# Substitutions in a nanobody directed at a plasmid stabilization protein

The surface covered by the nanobody runs from the target's N-terminus, along its first strand and across the two helices that follow. It combines leucine, isoleucine and aromatic side chains with polar groups and exposed backbone. The target is a plasmid stabilization system protein from Candidatus Gottesmanbacteria, and the sequence may represent one domain of it.

Target sequence: MFRIVLRNNAKKFLQKLSRDQYLRFSTALHKLSVDPTGGDVKKLRGDLPGAYRLRVGKWRVLFIRKDDERCIDIITIEKRGDIY

Starting nanobody (VHH): DVQLVESGGGLVNPGGSLRLSCAASGRTFSVSPYGWFRQAPGKEREFVVAIDFVDRTKDAVSLEGRFTISRDNAKNTVYLQINSLRPEDTAVYYCASRLPFSVGPLDRPENYPYWGQGTLVTVSS

The two are predicted to dock like this:
């Protein structure tokens, strides 16, 4: 199981969620810690090594995967675009 | 497979302060909820204070904010700060842990599968 570290922006986002969304994200993060390639995960393009996003509904969880430390560093959670 | 070891209990005077520690094992410390419970002689175990995996806290209203939970992810340690100690605070204090990423009411002991052995706090009368 990968160790999860929540950076402050991600933690603040999770603190403000409704009960249903909090459960949804907690389930998604748990699955990510067990299998960081499972779920709706894509590697981010560019020069930033080990950067990925996990899609949860209309949100994306941005994280760095550090395989040598077996660690997932959750940087932030953001809404995908300005969709209405 | 979480192991919890409380320490820091002892005899204190009324009005004093005490900090209890709970050393936790495993790789899930930073994303596990923790709670402090206590059991006075002849009484049911009661909720004191808890912290969820995103650091939101809940405390027992009857304790008037005298009990504060915190954690140090670098040391895998949860703390209970007890201020303005009263003789009715005399109890065995237990650290408890929930499964990583678990949600639901923080104040229910049935939601905590892992428990320490307890540390005795005695407030002199």
């Amino acid at each position: 199981m990968f160790r999860i570290v929540l950076r402050n922006n991600a933690k603040k986002f999770l603190q403000k969620l409704s009960r249903d969304q909090y459960l949804r994200f907690s389930t998604a993060l748990h699955k990510l810690s067990v299998d960081p390639t499972g779920g709706d995960v894509k590697k981010l393009r560019g020069d930033l090594p080990g950067a990925y996003r996990l899609r949860v509904g209309k949100w994306r969880v941005l994280f760095i995967r550090k395989d040598d430390e077996r660690c997932i560093d959750i940087i932030t959670i953001e809404k995908r675009g300005d969709i209405y | 497979d979480v192991q919890l070891v409380e320490s820091g209990g002892g005899l204190v005077n009324p009005g004093g302060s005490l900090r209890l520690s709970c050393a936790a094992s495993g790789r899930t410390f930073s994303v596990s909820p923790y709670g402090w419970f206590r059991q006075a002689p002849g009484k049911e175990r009661e909720f004191v204070v808890a912290i969820d995996f995103v650091d939101r806290t809940k405390d027992a209203v009857s304790l008037e904010g005298r009990f504060t939970i915190s954690r140090d992810n670098a040391k895998n340690t949860v703390y209970l700060q007890i201020n303005s100690l009263r003789p009715e605070d005399t109890a065995v204090y237990y650290c408890a842990s929930r499964l990583p990423f678990s949600v639901g009411p923080l104040d229910r002991p049935e939601n905590y599968p892992y428990w320490g052995q307890g540390t005795l706090v005695t407030v002199s009368s």

All structures and changes in binding described here are computational predictions, not measurements. Residues are numbered sequentially along each chain, without an antibody numbering scheme. Each candidate is made from, and compared with, the reference: the best design so far, initially the starting nanobody.

## 1. F53->Y

Binder F53, in CDR2, rests against target L6 on the strand and Y22 and S26 on a helix. Replacing it with tyrosine gives a candidate that ranks worse.

No reliable binding pose emerges. Tyrosine adds only a hydroxyl at the ring's tip, which may be hard to bury in this largely nonpolar site.

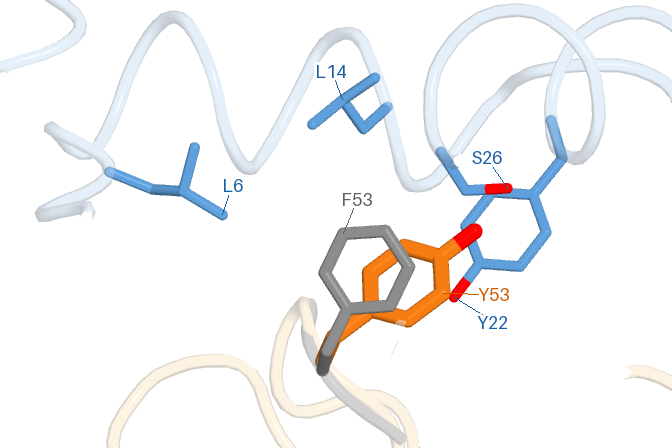
F53->Y laid onto the earlier design's pose near target L6, L14, Y22 and S26, with the old side chain gray, the new one orange and target residues blue. Throughout, dashed lines are the polar contacts of just the one model drawn; the text follows the consensus of the predictions, so the two can differ.

## 2. P100->F

In CDR3, binder P100 lies against the target's N-terminal M1. Phenylalanine in its place is computed to be strongly unfavorable.

The complex cannot be modelled with confidence. Proline restricts the backbone, so its removal may loosen the loop that presents binder F101, and the larger ring may also lack room.

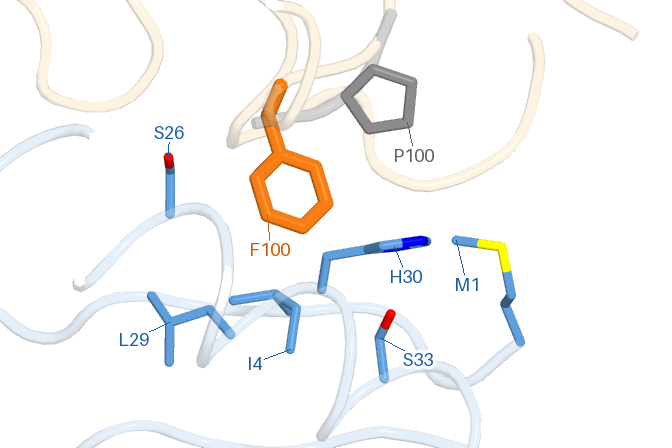
P100->F with target M1, I4, L29 and H30.

## 3. S30->K and F53->M

Binder S30, in CDR1, hydrogen-bonds to the backbone of target I4, while F53 contacts target L6, Y22 and S26. With lysine and methionine at these positions, predicted affinity is much lower.

The binder's placement becomes uncertain. Lysine is a poor substitute for a short hydrogen-bonding side chain, and flexible methionine lacks a flat ring, but this candidate cannot separate the two effects.

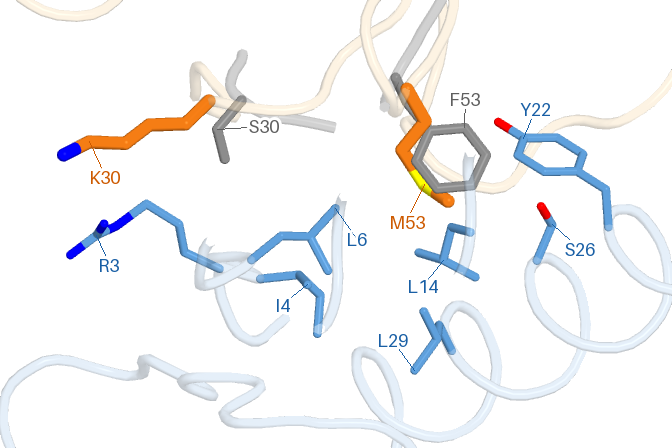
S30->K and F53->M among target R3, I4, L6, Y22 and S26.

## 4. F53->V

Valine alone now replaces the binder ring that meets target L6, Y22 and S26. The candidate ranks far worse and has no dependable pose.

Valine is hydrophobic but probably too short to span the space between strand and helix. Nonpolar character alone appears insufficient here.

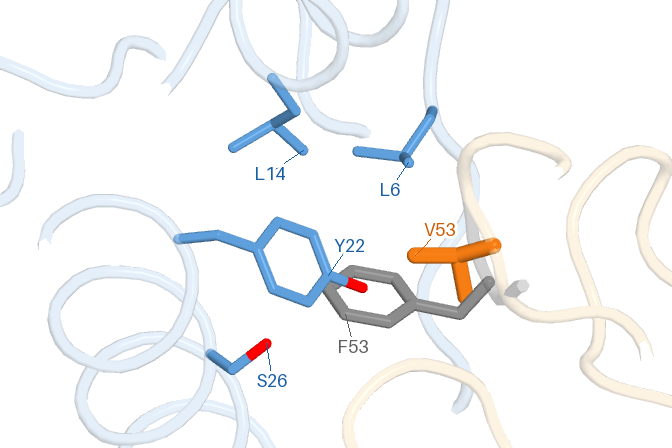
F53->V beside target L6, L14, Y22 and S26.

## 5. S32->T and R98->Q

Neither binder S32 in CDR1 nor R98 in CDR3 touches the target consistently. Together, the substitutions are computed to be strongly favorable, and this candidate becomes the reference, carrying both forward.

The new residues also lack steady contacts. Nearby, binder F101 gains packing against target M1 and exchanges its packing on target S26 for a backbone hydrogen bond. The loops may settle differently, but the contacts do not readily explain so large a gain, and neither substitution can be credited alone.

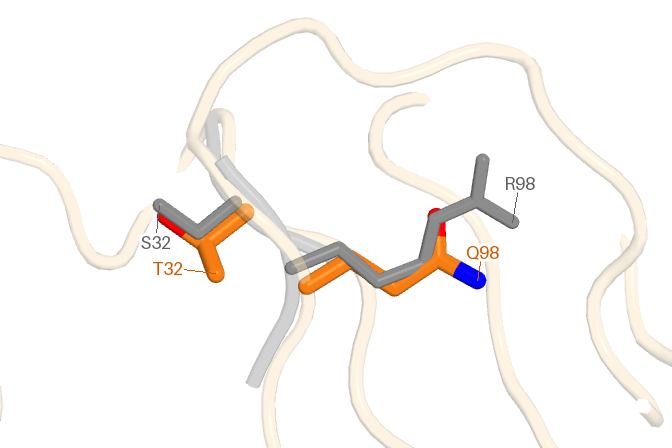
S32->T and R98->Q, with no target residue close enough to be drawn.

## 6. F101->I

Binder F101 packs against target M1, I4, L29, H30 and S33 and shares a backbone hydrogen bond with S26. Isoleucine here lowers predicted affinity.

I101 retains I4, L29 and the hydrogen bond, and packs on S26, but no longer reaches M1, H30 or S33. Binder S30 also loses its bond to target I4. Binder R27, V31 and R56 gain contacts with target R3, L6 and Y22, respectively, which apparently do not compensate for the broad ring.

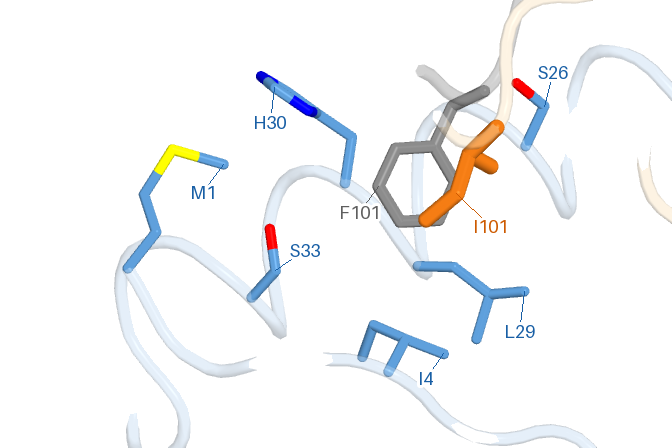
F101->I surrounded by target M1, I4, S26, L29, H30 and S33.

## 7. R27->S, T28->S, V31->R and F53->V

Binder R27 hydrogen-bonds to the backbone of target E69 and R70, despite lying near the like-charged target R3. Binder T28 touches target M1, V31 touches target I4, and F53 meets target L6, Y22 and S26. Changing all four is predicted to be severely damaging.

No convincing arrangement is found. F53->V was already very unfavorable alone and may be sufficient explanation, so little can be concluded about the CDR1 substitutions.

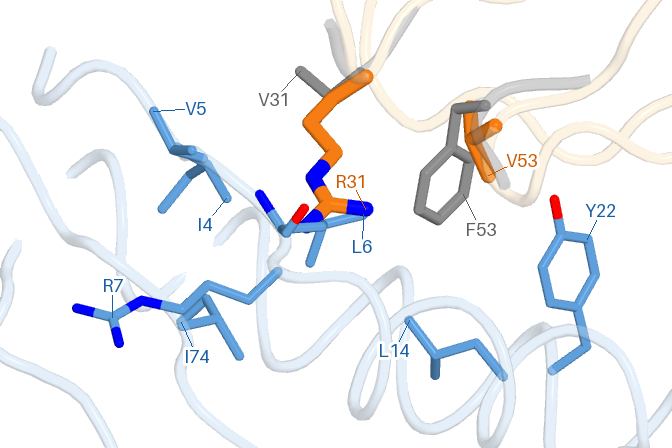
V31->R and F53->V laid onto the earlier design's pose, near target I4, L6, R7 and Y22.

## 8. D52->I

Binder D52, in CDR2, forms a hydrogen bond with target Y22. The isoleucine candidate ranks far below the reference.

Its pose is unresolved. An aspartate can accept a hydrogen bond from the tyrosine hydroxyl, whereas a hydrocarbon side chain cannot and may leave that group without a partner.

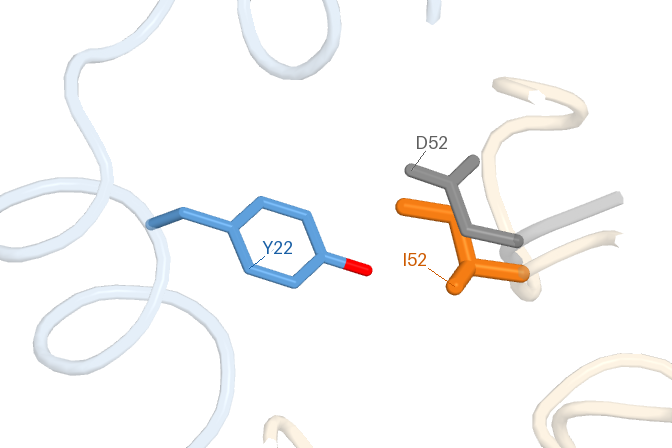
D52->I next to target Y22.

## 9. R27->Y and V54->L

Binder R27 bonds to the backbone of target E69 and R70. Binder V54 nestles against target L14, Q15 and Y22, with a backbone hydrogen bond to Q15. Predicted affinity falls sharply when tyrosine and leucine replace them.

The model cannot place this binder reliably. Tyrosine may fail to reproduce arginine's hydrogen bonds, or leucine may crowd the helices; either could be responsible.

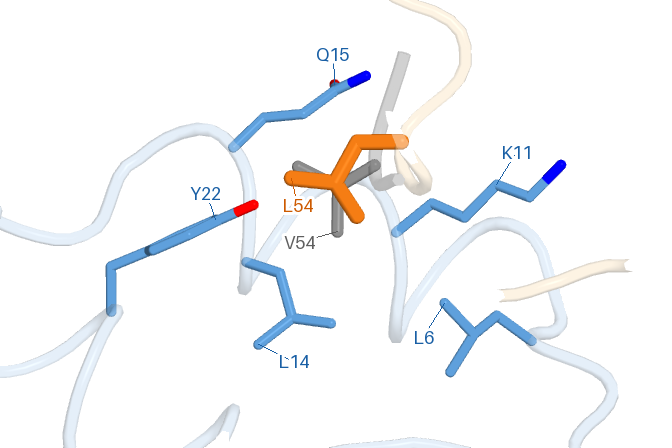
V54->L with target K11, L14, Q15 and Y22.

## 10. F53->W

Tryptophan replaces binder F53 at its site against target L6, Y22 and S26. The substitution is predicted to be advantageous and is carried into the new reference.

W53 keeps those contacts, extends to target L14 and L29, and hydrogen-bonds to Y22, although binder R56 loses a hydrogen bond to the backbone of target Q15. The indole probably fills the hollow between strand and helices more completely. Unlike tyrosine, it carries its polar group on the side of the ring system, where it seems able to find a partner.

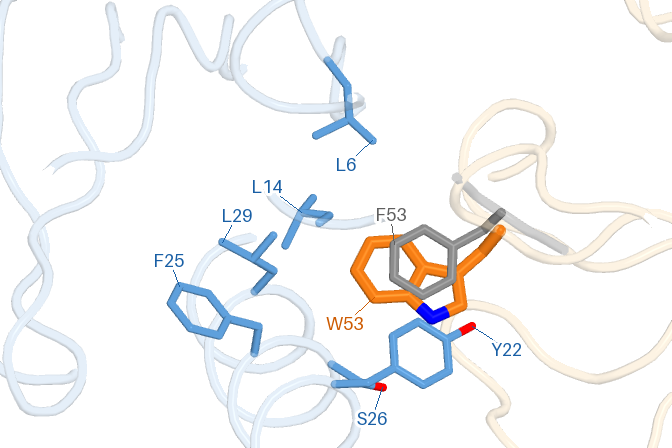
F53->W among target L6, L14, Y22, F25, S26 and L29.

## 11. Y34->M, R56->N, P105->R and E110->S

Of these binder residues, only R56 in CDR2 has steady contacts, lying against target Q15 and Y22. Y34 belongs to CDR1, and P105 and E110 to CDR3. The candidate ranks better and becomes the reference with all four substitutions.

N56 gives up Y22 but still packs on Q15 and hydrogen-bonds to its backbone, a role suited to a short amide. Binder W53 now also reaches target F25. Both changes could help, but the other three substitutions, though still without steady contacts, may contribute indirectly.

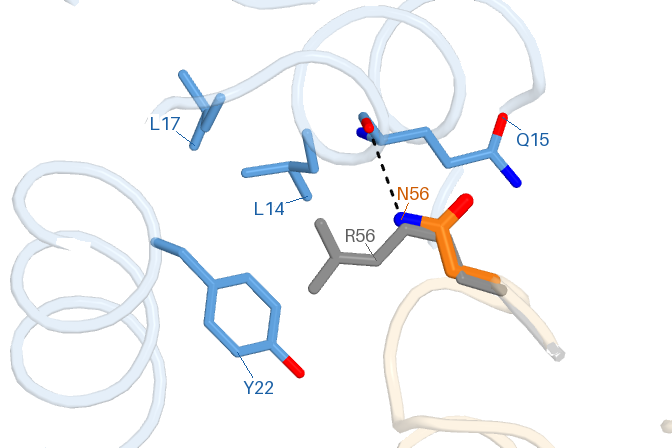
R56->N near target L14, Q15, L17 and Y22.

## 12. P100->E and V103->A

In the reference, binder P100 only grazes target M1 and H30. Binder V103 packs against target Y22 and L23 and has a backbone hydrogen bond with R19. The pair of substitutions is computed to be highly unfavorable.

E100 still brushes M1, and A103 keeps valine's partners. Farther away, binder R27 loses its bonds to target E69 and R70 and its proximity to R3, which binder T28 now touches. Losing proline may alter the loop and shift the binder, consistent with P100->F, though alanine's smaller surface could also matter.

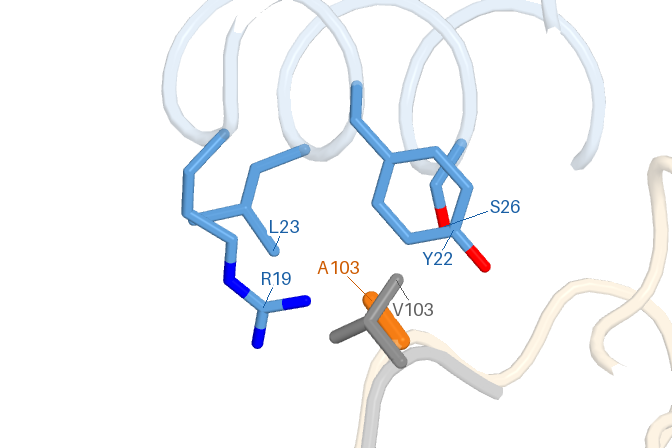
V103->A beside target R19, Y22, L23 and S26.

## 13. S30->K

Lysine is introduced by itself at binder S30, which hydrogen-bonds to the backbone of target I4. Predicted affinity is far lower.

The hydrogen bond disappears, and K30 places a positive charge near target R3. Lost bonding and repulsion probably act together. This substitution could therefore account for candidate 3, leaving the effect of methionine at binder position 53 unknown.

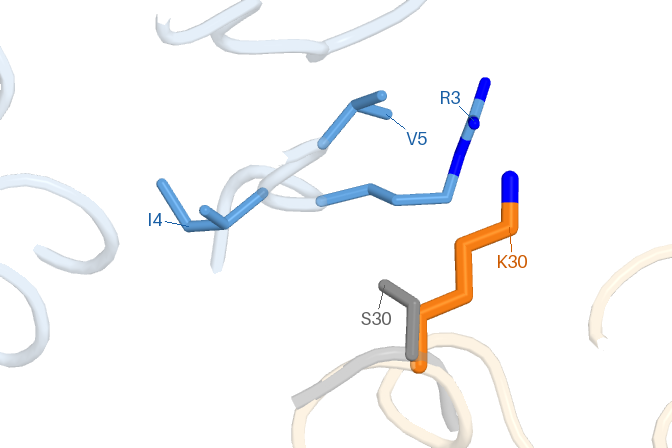
S30->K alongside target R3, I4 and V5.

## 14. D52->L, N56->Q, F101->Y and V103->N

Binder D52 and N56 hydrogen-bond to target Y22 and Q15, respectively. Binder F101 packs on target I4, L29 and H30, and V103 on target Y22 and L23. This combination ranks much worse, with no trustworthy pose.

Leucine, like isoleucine, cannot supply aspartate's hydrogen bond, while Y101 and N103 bring polar groups into largely hydrophobic contacts. Their individual costs, and that of Q56, remain undetermined.

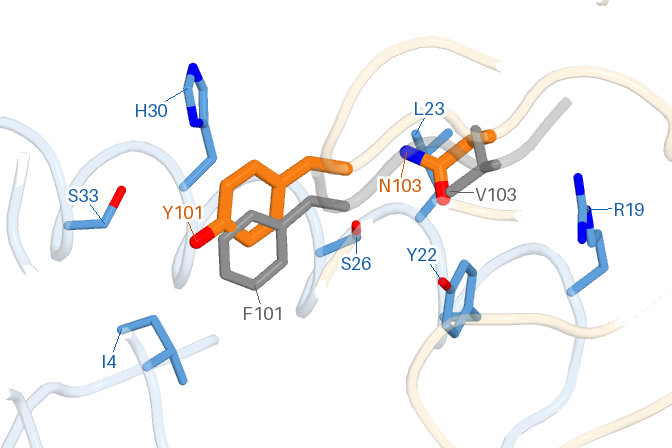
F101->Y and V103->N near target I4, Y22, L23, S26 and H30.

## 15. M34->F and W53->F

Binder M34 has no steady target contact, whereas W53 touches target L6, L14, Y22, F25, S26 and L29 and hydrogen-bonds to Y22. Placing phenylalanine at both positions is predicted to be very damaging.

F53 keeps only its packing on Y22 and S26, and F34 makes no steady contact. The emptier hollow is the likely cause, in agreement with candidate 10, although F34 may add to the loss.

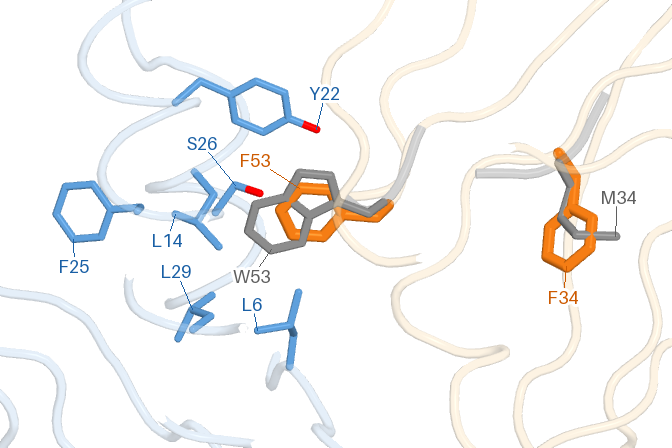
W53->F and M34->F, with target L6, L14, Y22, F25, S26 and L29.

## 16. F101->R and S102->D

Binder F101 lies against target I4, L29 and H30, and its neighbor S102 lightly touches target Y22. With arginine and aspartate there, the candidate ranks far worse.

The prediction yields no credible complex. Burying arginine against isoleucine and leucine is probably costly, though the aspartate's share cannot be isolated.

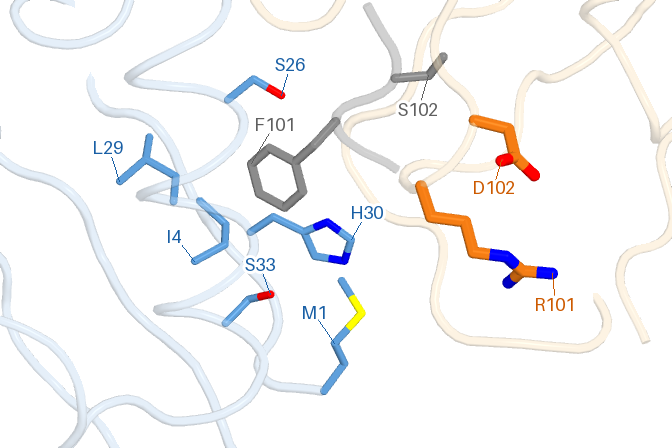
F101->R and S102->D laid onto the earlier design's pose, near target I4, S26, L29 and H30.

## 17. D52->P and D55->A

Binder D52 hydrogen-bonds to target Y22, and D55 packs against target K11 and forms a salt bridge with it. Replacing both aspartates greatly lowers predicted affinity.

The binding mode is again uncertain. Neither new side chain can make those polar interactions, and proline may also distort CDR2. The salt bridge's own value is not established.

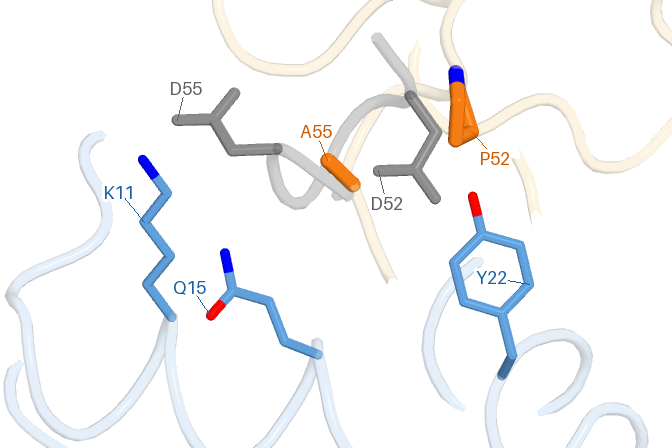
D52->P and D55->A with target K11, Q15 and Y22.

## The resulting design

Candidate 11 is the best overall, ranking far better than the start with a confidently predicted interface. It carries S32->T, Y34->M, F53->W, R56->N, R98->Q, P105->R and E110->S.

Final nanobody: DVQLVESGGGLVNPGGSLRLSCAASGRTFSVTPMGWFRQAPGKEREFVVAIDWVDNTKDAVSLEGRFTISRDNAKNTVYLQINSLRPEDTAVYYCASQLPFSVGRLDRPSNYPYWGQGTLVTVSS

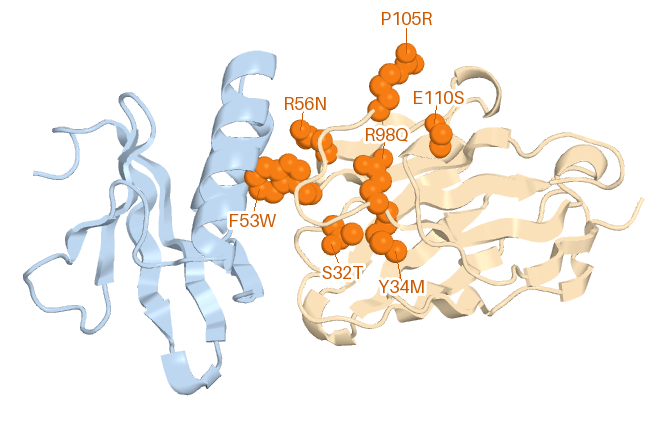
The final complex, with the target pale blue, the binder pale orange and side chains that differ from the start as orange spheres.

## What the predictions favor on this target

The predictions favor two aromatic anchors. At binder position 53, tryptophan best fills the hollow lined by target L6, L14, Y22, F25, S26 and L29. At position 101, phenylalanine covers target I4, L29 and H30. Compact valines at binder positions 31, 54 and 103 pack around these anchors, although none was varied alone.

Short polar side chains appear to suit the rim: binder S30 for the backbone of target I4, D52 for target Y22 and, less certainly, D55 for target K11 and N56 for target Q15. Designs retaining binder P100 and the backbone bonds of R27 also fare better. The substitutions outside the contact surface are worth keeping in the groups in which they arrived.

The predictions argue against shrinking either anchor, tyrosine at binder position 53, a nonpolar residue at 52, replacing the proline at 100, and lysine at 30, where its charge approaches target R3.